# Minibinder variants against an Rrf2 family regulator

The target is an Rrf2 family transcriptional regulator from unclassified Candidatus Omnitrophota, possibly just one domain of it.

Target sequence: MRISAKIDYACRALLELSLHWPNHAPLQINTIAQNRQIPHKFLTQILIHLKQLGYVRSMRGKSGGYLLVRAPRNINLREVVQSFSDTGNDYDTKQKNKTDTFTSIWQEIEEETFKAMQSMTFEEIIKRESALHNVAMFAI

Starting binder: YSDAYYLFEEFLRERGVPFDDDLKRRVRAWAAARGVPVEGLTDEQLAALAVLKADGIDDPDDLELVLDDFARSQ

A model of the two together, with the target as the first chain:
């Protein structure tokens, strides 16, 4: 399983949006880009993709921007990574006809990885972000 | 050029899609078929559209939004 730069930046954008939940006002793309160090034009692509996937909605106009449409506790890394990685929808993760020992072992390891990603909600990620910030502040 | 161009090119390369003259032609044709003006598009704009195409995003409003990022000259 591979985490592309696009997936990584998408997670960063979702983190910034999650930090502003519940939505007070649309979050401008420049704010997201600056706060999360994402190239602006690449972030435009990412936000369009997140909208198509149903994570955000956009508002047009001078005061426009992006709003998270689902609570951070209801968004997890497994679904985000799968949504961005799912370019071939007929990918069969089952073996062809028979189960062998190592096919079964690799499937078990993969399932434990997916369970970990599924438990990593954006609510939990916010908590980890806050903890890292507090440690960095005291380390100075 | 810009940091965004290199990220677009890297994304395309990761998918085995070289950003060459043939891809530029195909991206222009693809965008034109969706009613998006294609005259005067820069290589950076074509690369950005190529990323949308690779992601299966073909809504003309989204294509124009991506192009508008470049038209503002900022």
């Amino acid at each position: 399983m591979r985490i592309s730069a696009k997936i990584d930046y998408a997670c960063r954008a979702l983190l910034e949006l999650s930090l502003h939940w519940p939505n007070h006002a649309p979050l401008q793309i420049n704010t997201i880009a600056q706060n999360r160090q994402i190239p602006h034009k690449f972030l435009t692509q990412i936000l369009i993709h997140l909208k198509q996937l149903g994570y955000v909605r956009s508002m047009r106009g001078k005061s426009g921007g992006y709003l998270l449409v689902r609570a951070p506790r209801n968004i997890n890394l497994r679904e985000v990574v799968q949504s961005f990685s799912d370019t071939g929808n007929d990918y069969d993760t089952k073996q062809k006809n028979k189960t062998d020992t190592f096919t079964s072992i690799w499937q078990e390891i993969e399932e434990e990885t997916f369970k970990a990603m599924q438990s990593m909600t954006f609510e939990e990620i916010i908590k980890r972000e806050s903890a890292l910030h507090n440690v960095a502040m005291f380390a100075i | 050029y810009s940091d965004a161009y290199y990220l677009f090119e890297e994304f395309l390369r990761e998918r085995g899609v070289p950003f060459d003259d043939d891809l530029k032609r195909r991206v222009r044709a693809w965008a034109a078929a969706r009613g998006v003006p294609v005259e005067g598009l820069t290589d950076e704009q074509l690369a950005a559209l190529a990323v949308l195409k690779a992601d299966g995003i073909d809504d003309p409003d989204d294509l124009e939004l991506v192009l508008d990022d470049f038209a503002r000259s900022q």

All structures and binding effects here are computed, and none has been tested experimentally.

## 1. Ala48→Ile

Problem: Would Ala48→Ile, in binder helix 3, tighten or loosen the predicted grip?

Solution: Loosen it. Ala48 makes a backbone hydrogen bond to target Gln45, and the variant has no reliable docked pose. Branched isoleucine may crowd this close approach, so the starting design remains the current lead.

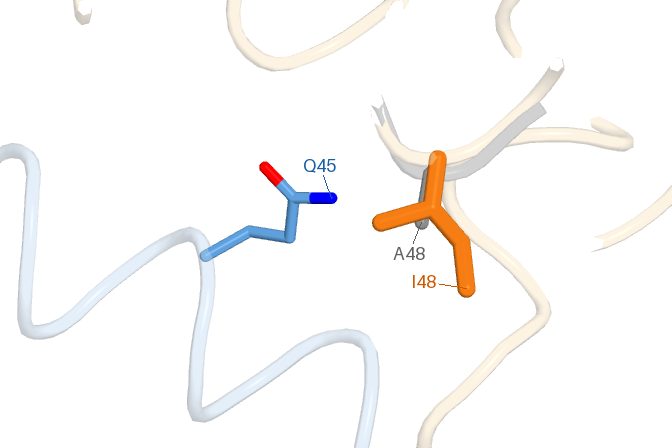
Ala48→Ile near target Gln45, overlaid on the earlier pose, with the old side chain gray, the new one orange and the target blue. Each close-up shows one of several predicted models, with close polar atoms joined by dashes; a bond that most other predictions lack is treated as absent in the text.

## 2. Asp55→Met

Problem: Before Asp55→Met goes on the order sheet, is it expected to hurt binding?

Solution: Yes, predicted binding suffers badly. Asp55, in binder helix 3, forms a salt bridge with target Lys6 and rests against His49. Methionine leaves the docking uncertain, perhaps because it lacks the negative charge.

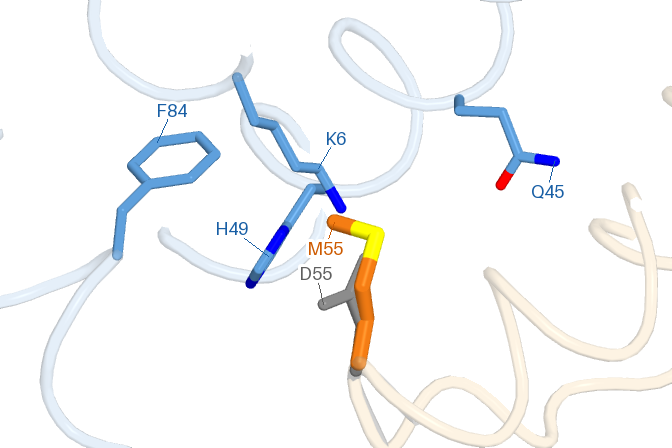
Asp55→Met, overlaid, with target Lys6, Gln45, His49 and Phe84.

## 3. Leu49→Ile

Problem: True or false: Leu49→Ile makes a weaker binder in the model.

Solution: True, it is predicted to be weaker. Leu49, in binder helix 3, only grazes target Gln45, yet its isomer gives no dependable pose. The contacts do not explain this, though branching near the backbone may strain the helix.

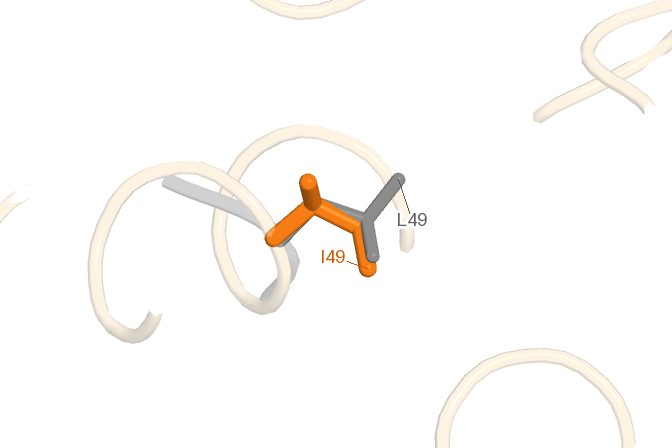
Leu49→Ile, overlaid, with no target residue close enough to draw.

## 4. Phe8→Tyr

Problem: Does Phe8→Tyr reduce the computed affinity?

Solution: Yes, it reduces it. Phe8, in binder helix 1, nestles against target Lys41, Phe42 and Gln45. With tyrosine the placement becomes doubtful, suggesting that a polar hydroxyl fits poorly here.

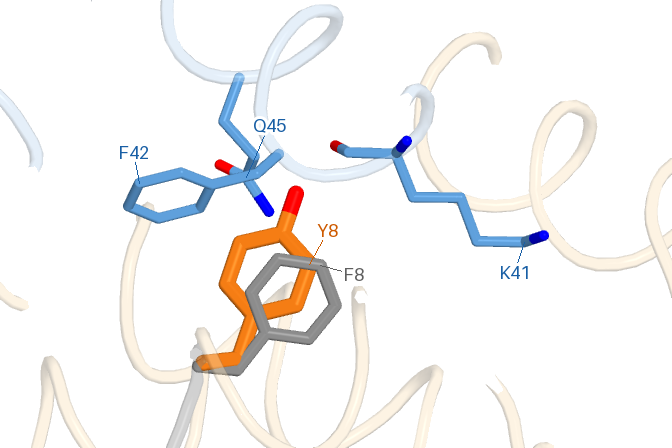
Phe8→Tyr, overlaid, with target Lys41, Phe42 and Gln45.

## 5. Pro60→Ile

Problem: Predict the effect of Pro60→Ile on complex formation.

Solution: Complex formation is predicted to be favored, and this variant becomes the current lead. Neither residue keeps a lasting contact with the target from this spot in binder helix 4. The benefit may be indirect, through the helix's shape or flexibility.

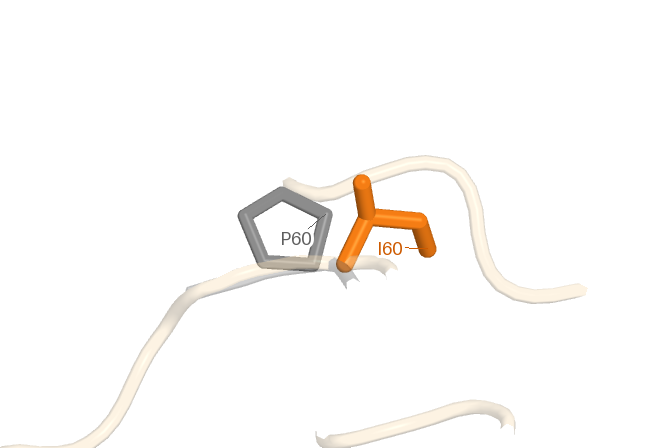
Pro60→Ile, with no target residue close enough to draw.

## 6. Asp55→Tyr

Problem: Would Asp55→Tyr tighten or loosen the modeled grip?

Solution: Loosen it greatly. In the current lead, Asp55 pairs with target Lys6 and both touches and hydrogen-bonds to His49. Tyrosine yields no trustworthy pose, so an uncharged ring seems a poor substitute for the compact carboxylate.

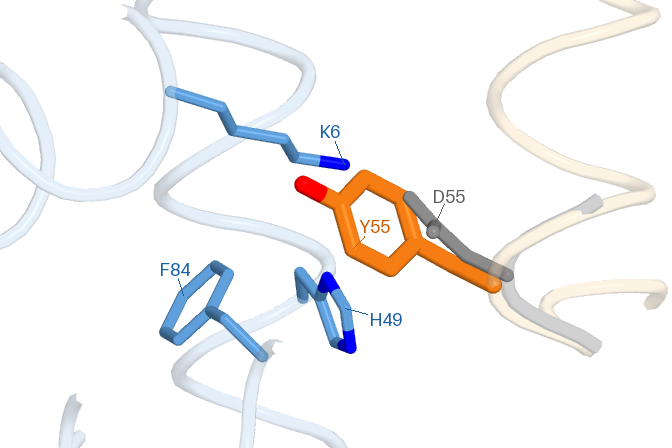
Asp55→Tyr, overlaid, with target Lys6, His49 and Phe84.

## 7. Leu52→His

Problem: Before ordering Leu52→His, should we expect it to hurt binding?

Solution: Yes, predicted binding falls sharply. Leu52, in binder helix 3, lies against target Gln45 and Ile48, while the histidine variant cannot be placed reliably. A polar ring probably covers the greasy Ile48 less well than leucine does.

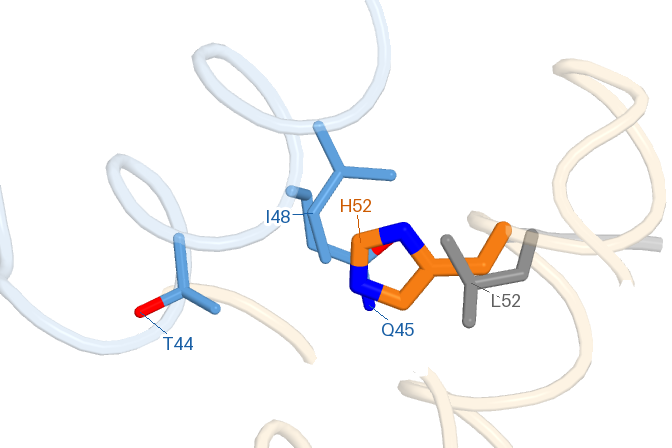
Leu52→His, overlaid, with target Thr44, Gln45 and Ile48.

## 8. Phe11→Trp

Problem: True or false: Phe11→Trp weakens predicted binding.

Solution: False, the modeled binding becomes much stronger, and this variant is now the current lead. From binder helix 1, Phe11 leans only on target Lys6. Tryptophan keeps that contact and also reaches Phe42, Gln45, Ile46, His49 and Phe84. Its larger ring system probably fills a partly hydrophobic hollow that phenylalanine leaves open.

The polar contacts shift too. Target Lys6 trades its salt bridge with binder Asp55 for one with Glu14, and binder Asp69 gains a hydrogen bond to target His40.

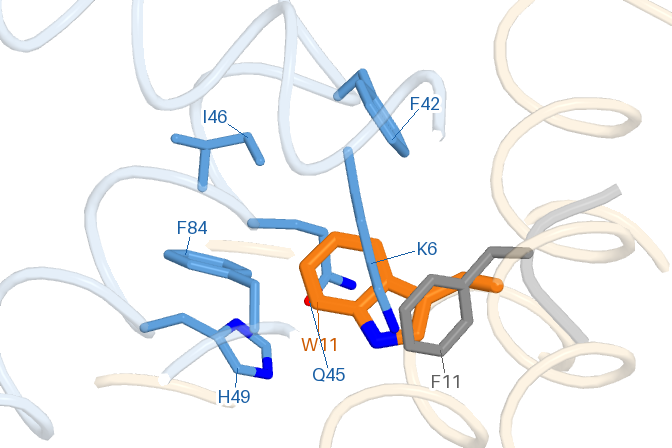
Phe11→Trp with target Lys6, Phe42, Gln45, Ile46, His49 and Phe84.

## 9. Ser73→Asp

Problem: Does Ser73→Asp reduce the predicted affinity?

Solution: No, it stays about the same, and the change is not kept. Ser73, in the binder's tail, has no persistent target contact, whereas aspartate touches target Lys41 and forms a salt bridge with it. Such a pair may add little if it is mobile and exposed to water.

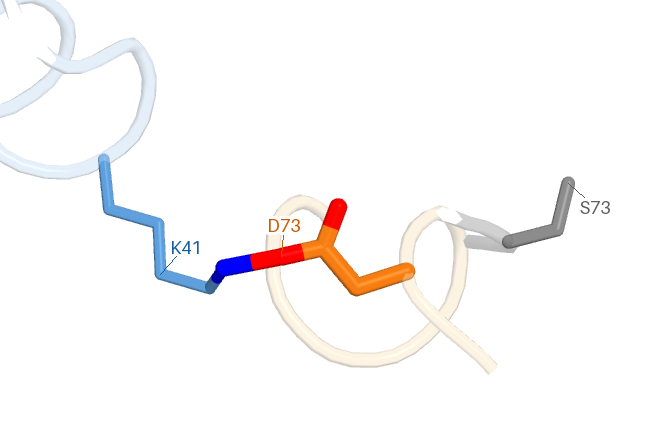
Ser73→Asp with target Lys41.

## 10. Asp55→Gln

Problem: Predict how Asp55→Gln affects complex formation.

Solution: It is predicted to be strongly disfavored. Binder Asp55 now holds only target His49, through packing and a hydrogen bond. Glutamine can also hydrogen-bond but gives no convincing pose, possibly because it is neutral and longer.

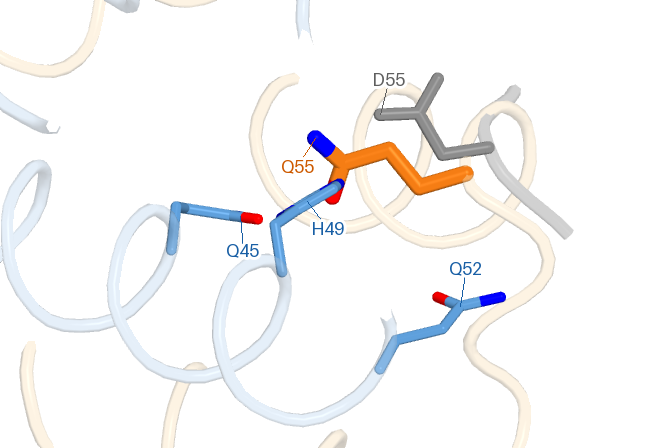
Asp55→Gln, overlaid, with target Gln45, His49 and Gln52.

## 11. Asp69→Ser

Problem: Would Asp69→Ser tighten or loosen the computed grip?

Solution: Loosen it considerably. Asp69, in binder helix 4, hydrogen-bonds to target His40 and Thr44 and sits against Lys41 and Thr44. The serine variant docks uncertainly, and its lone hydroxyl probably cannot replace a carboxylate that serves two partners.

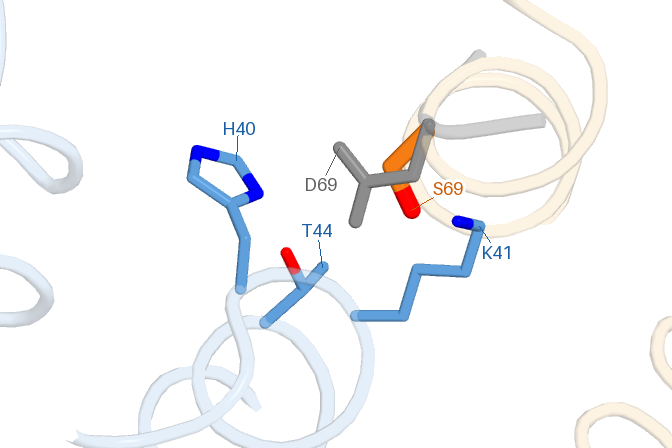
Asp69→Ser, overlaid, with target His40, Lys41 and Thr44.

## 12. Val66→Thr

Problem: Before Val66→Thr is ordered, is it expected to hurt binding?

Solution: Yes, predicted binding suffers greatly. Both residues, in binder helix 4, merely brush target Thr44, Gln45 and Ile48, so the contacts offer no explanation. Swapping a methyl for a hydroxyl may be costly in a sheltered spot.

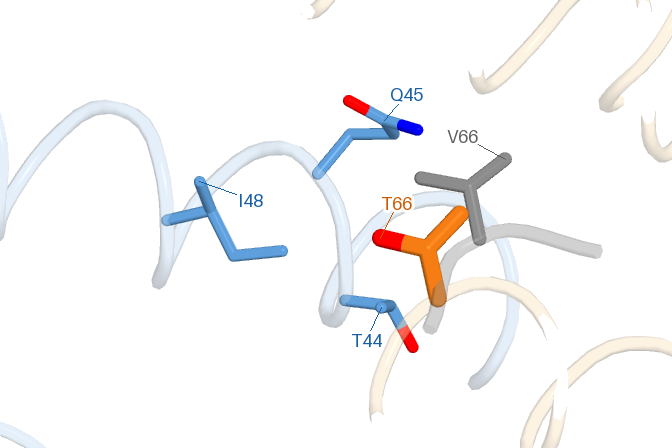
Val66→Thr with target Thr44, Gln45 and Ile48.

## 13. Phe70→Val

Problem: True or false: Phe70→Val makes a weaker binder in the model.

Solution: True, it is predicted to be far weaker. Phe70, in binder helix 4, presses against target Lys41, and valine leaves the pose unresolved. A broad ring can cover lysine's hydrocarbon stem, which valine is probably too short to do.

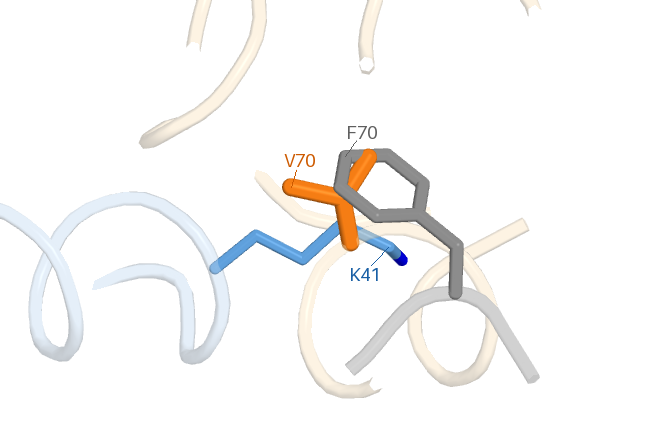
Phe70→Val, overlaid, with target Lys41.

## 14. Ala4→Trp

Problem: Does Ala4→Trp reduce the modeled affinity?

Solution: Yes, by a wide margin. Tryptophan, like alanine, touches target Lys41 from binder helix 1. However, binder Phe8 and Asp69 lose their packing against Lys41, and binder Leu7 loses target Tyr9. The bulky ring appears to displace useful neighbors.

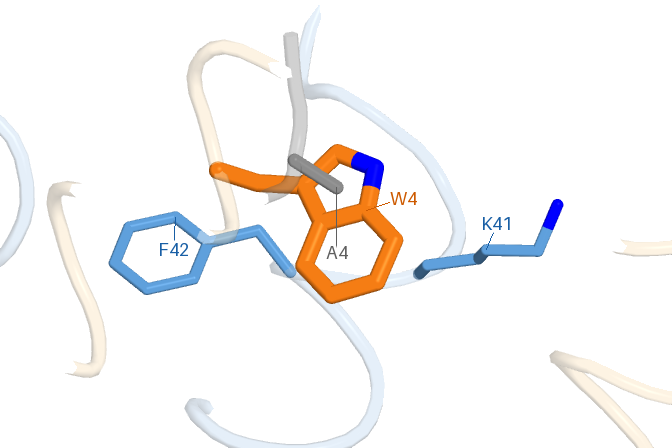
Ala4→Trp with target Lys41 and Phe42.

## 15. Asp55→Asn

Problem: Predict the effect of Asp55→Asn on complex formation.

Solution: It is predicted to be heavily disfavored. Asparagine nearly matches the shape of binder Asp55, which hydrogen-bonds to target His49, yet no reliable pose emerges. This suggests that the carboxylate itself matters, beyond its size.

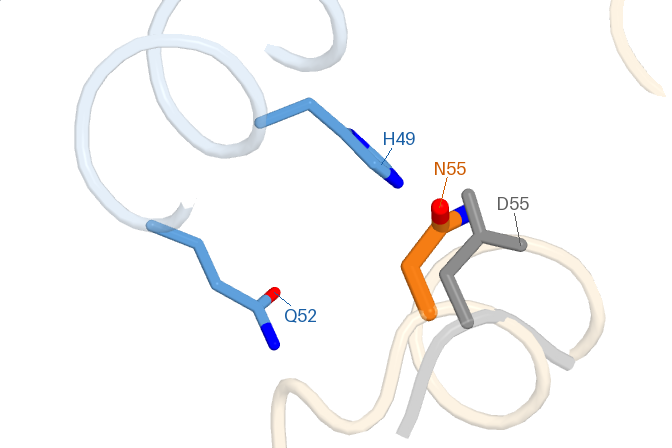
Asp55→Asn, overlaid, with target His49 and Gln52.

## 16. Asp69→Lys

Problem: Would Asp69→Lys tighten or loosen the predicted grip?

Solution: Loosen it severely. The variant has no dependable docking. Like serine, lysine removes the binder carboxylate that bonds to target His40 and Thr44, and its positive charge may also repel target Lys41.

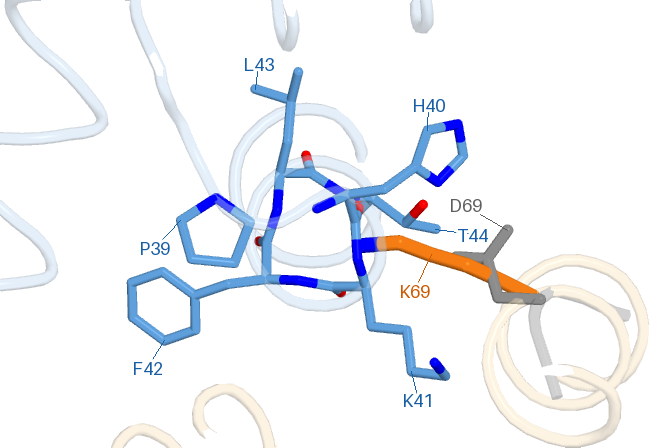
Asp69→Lys, overlaid, with target Pro39, His40, Lys41, Phe42, Leu43 and Thr44.

## 17. Asp62→Val

Problem: Before we order Asp62→Val, is it expected to hurt binding?

Solution: Yes, predicted binding drops steeply. Asp62, in binder helix 4, touches target Ile48 and forms a salt bridge with Lys51. Valine leaves the placement in doubt. It could suit Ile48, so the missing charge is the likelier problem.

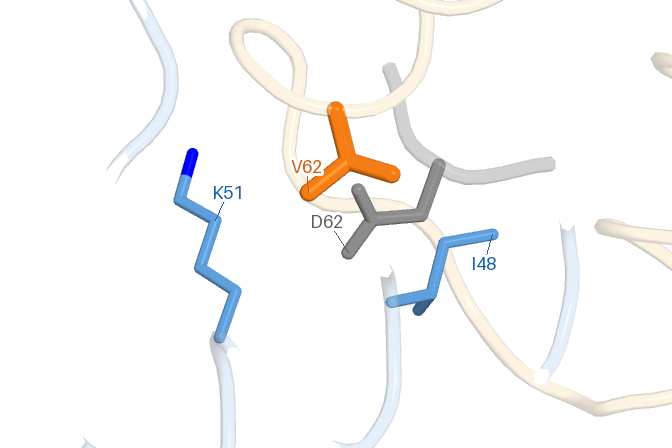
Asp62→Val with target Ile48 and Lys51.

## 18. Val51→Asn

Problem: True or false: Val51→Asn weakens computed binding.

Solution: True, it becomes much weaker in the model. Val51, in binder helix 3, rests against target Gln45, and asparagine gives no credible pose. Although glutamine is polar, it seems to need a nonpolar neighbor here.

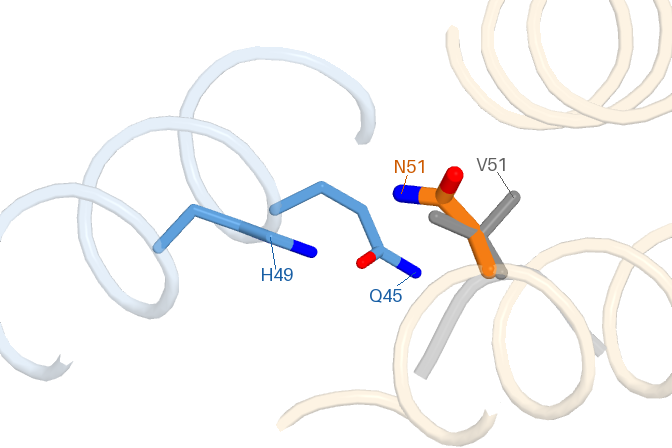
Val51→Asn, overlaid, with target Gln45 and His49.

## 19. Asp55→Tyr

Problem: With Trp11 now in the binder, does Asp55→Tyr reduce the predicted affinity?

Solution: Yes, drastically, and docking is again uncertain. Tyrosine fares badly whether or not the Asp55 it replaces pairs with target Lys6, which points to the carboxylate's role beside target His49.

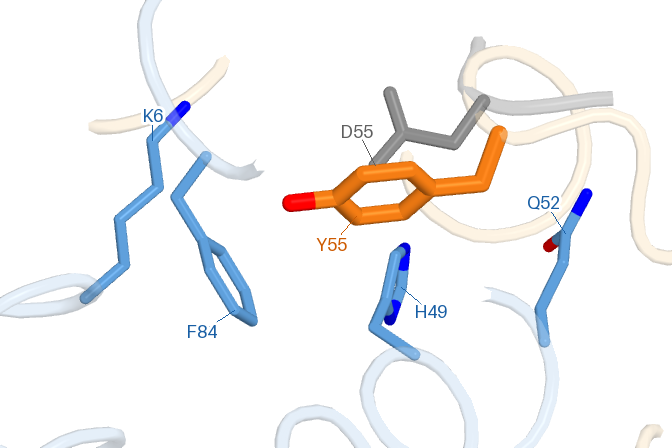
Asp55→Tyr, overlaid, with target Lys6, His49, Gln52 and Phe84.

## What the predictions favor

The best design carries Phe11→Trp + Pro60→Ile. It has a confidently modeled interface and is predicted to bind far better than the starting design.

Final binder: YSDAYYLFEEWLRERGVPFDDDLKRRVRAWAAARGVPVEGLTDEQLAALAVLKADGIDDIDDLELVLDDFARSQ

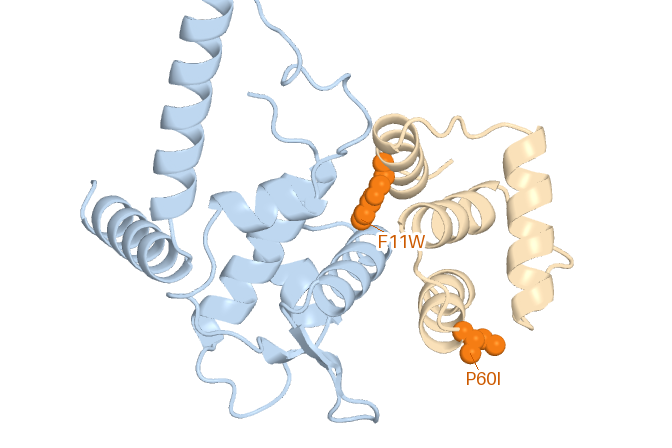
The whole final complex, with the target pale blue, the binder pale orange and the changed side chains as orange spheres.

The predictions favor a binder that wraps the target's helical surface from His40 to Gln52 and reaches across to Lys6 and Phe84. The largest gain comes from tryptophan at binder position 11, while isoleucine at 60 helps without a steady target contact. Nonpolar binder residues Phe8, Val51, Leu52 and Phe70 cover target Lys41, Phe42, Gln45 and Ile48, and alanine is preferred to bulkier residues at binder positions 4 and 48.

Aspartate is favored at binder position 55 for target His49, at 62 for Lys51, and at 69 for His40 and Thr44. The models argue against removing these carboxylates, adding polarity at binder positions 8, 51, 52 or 66, shrinking Phe70, or swapping Leu49 for isoleucine. An extra salt bridge from the binder's tail brings no clear predicted benefit.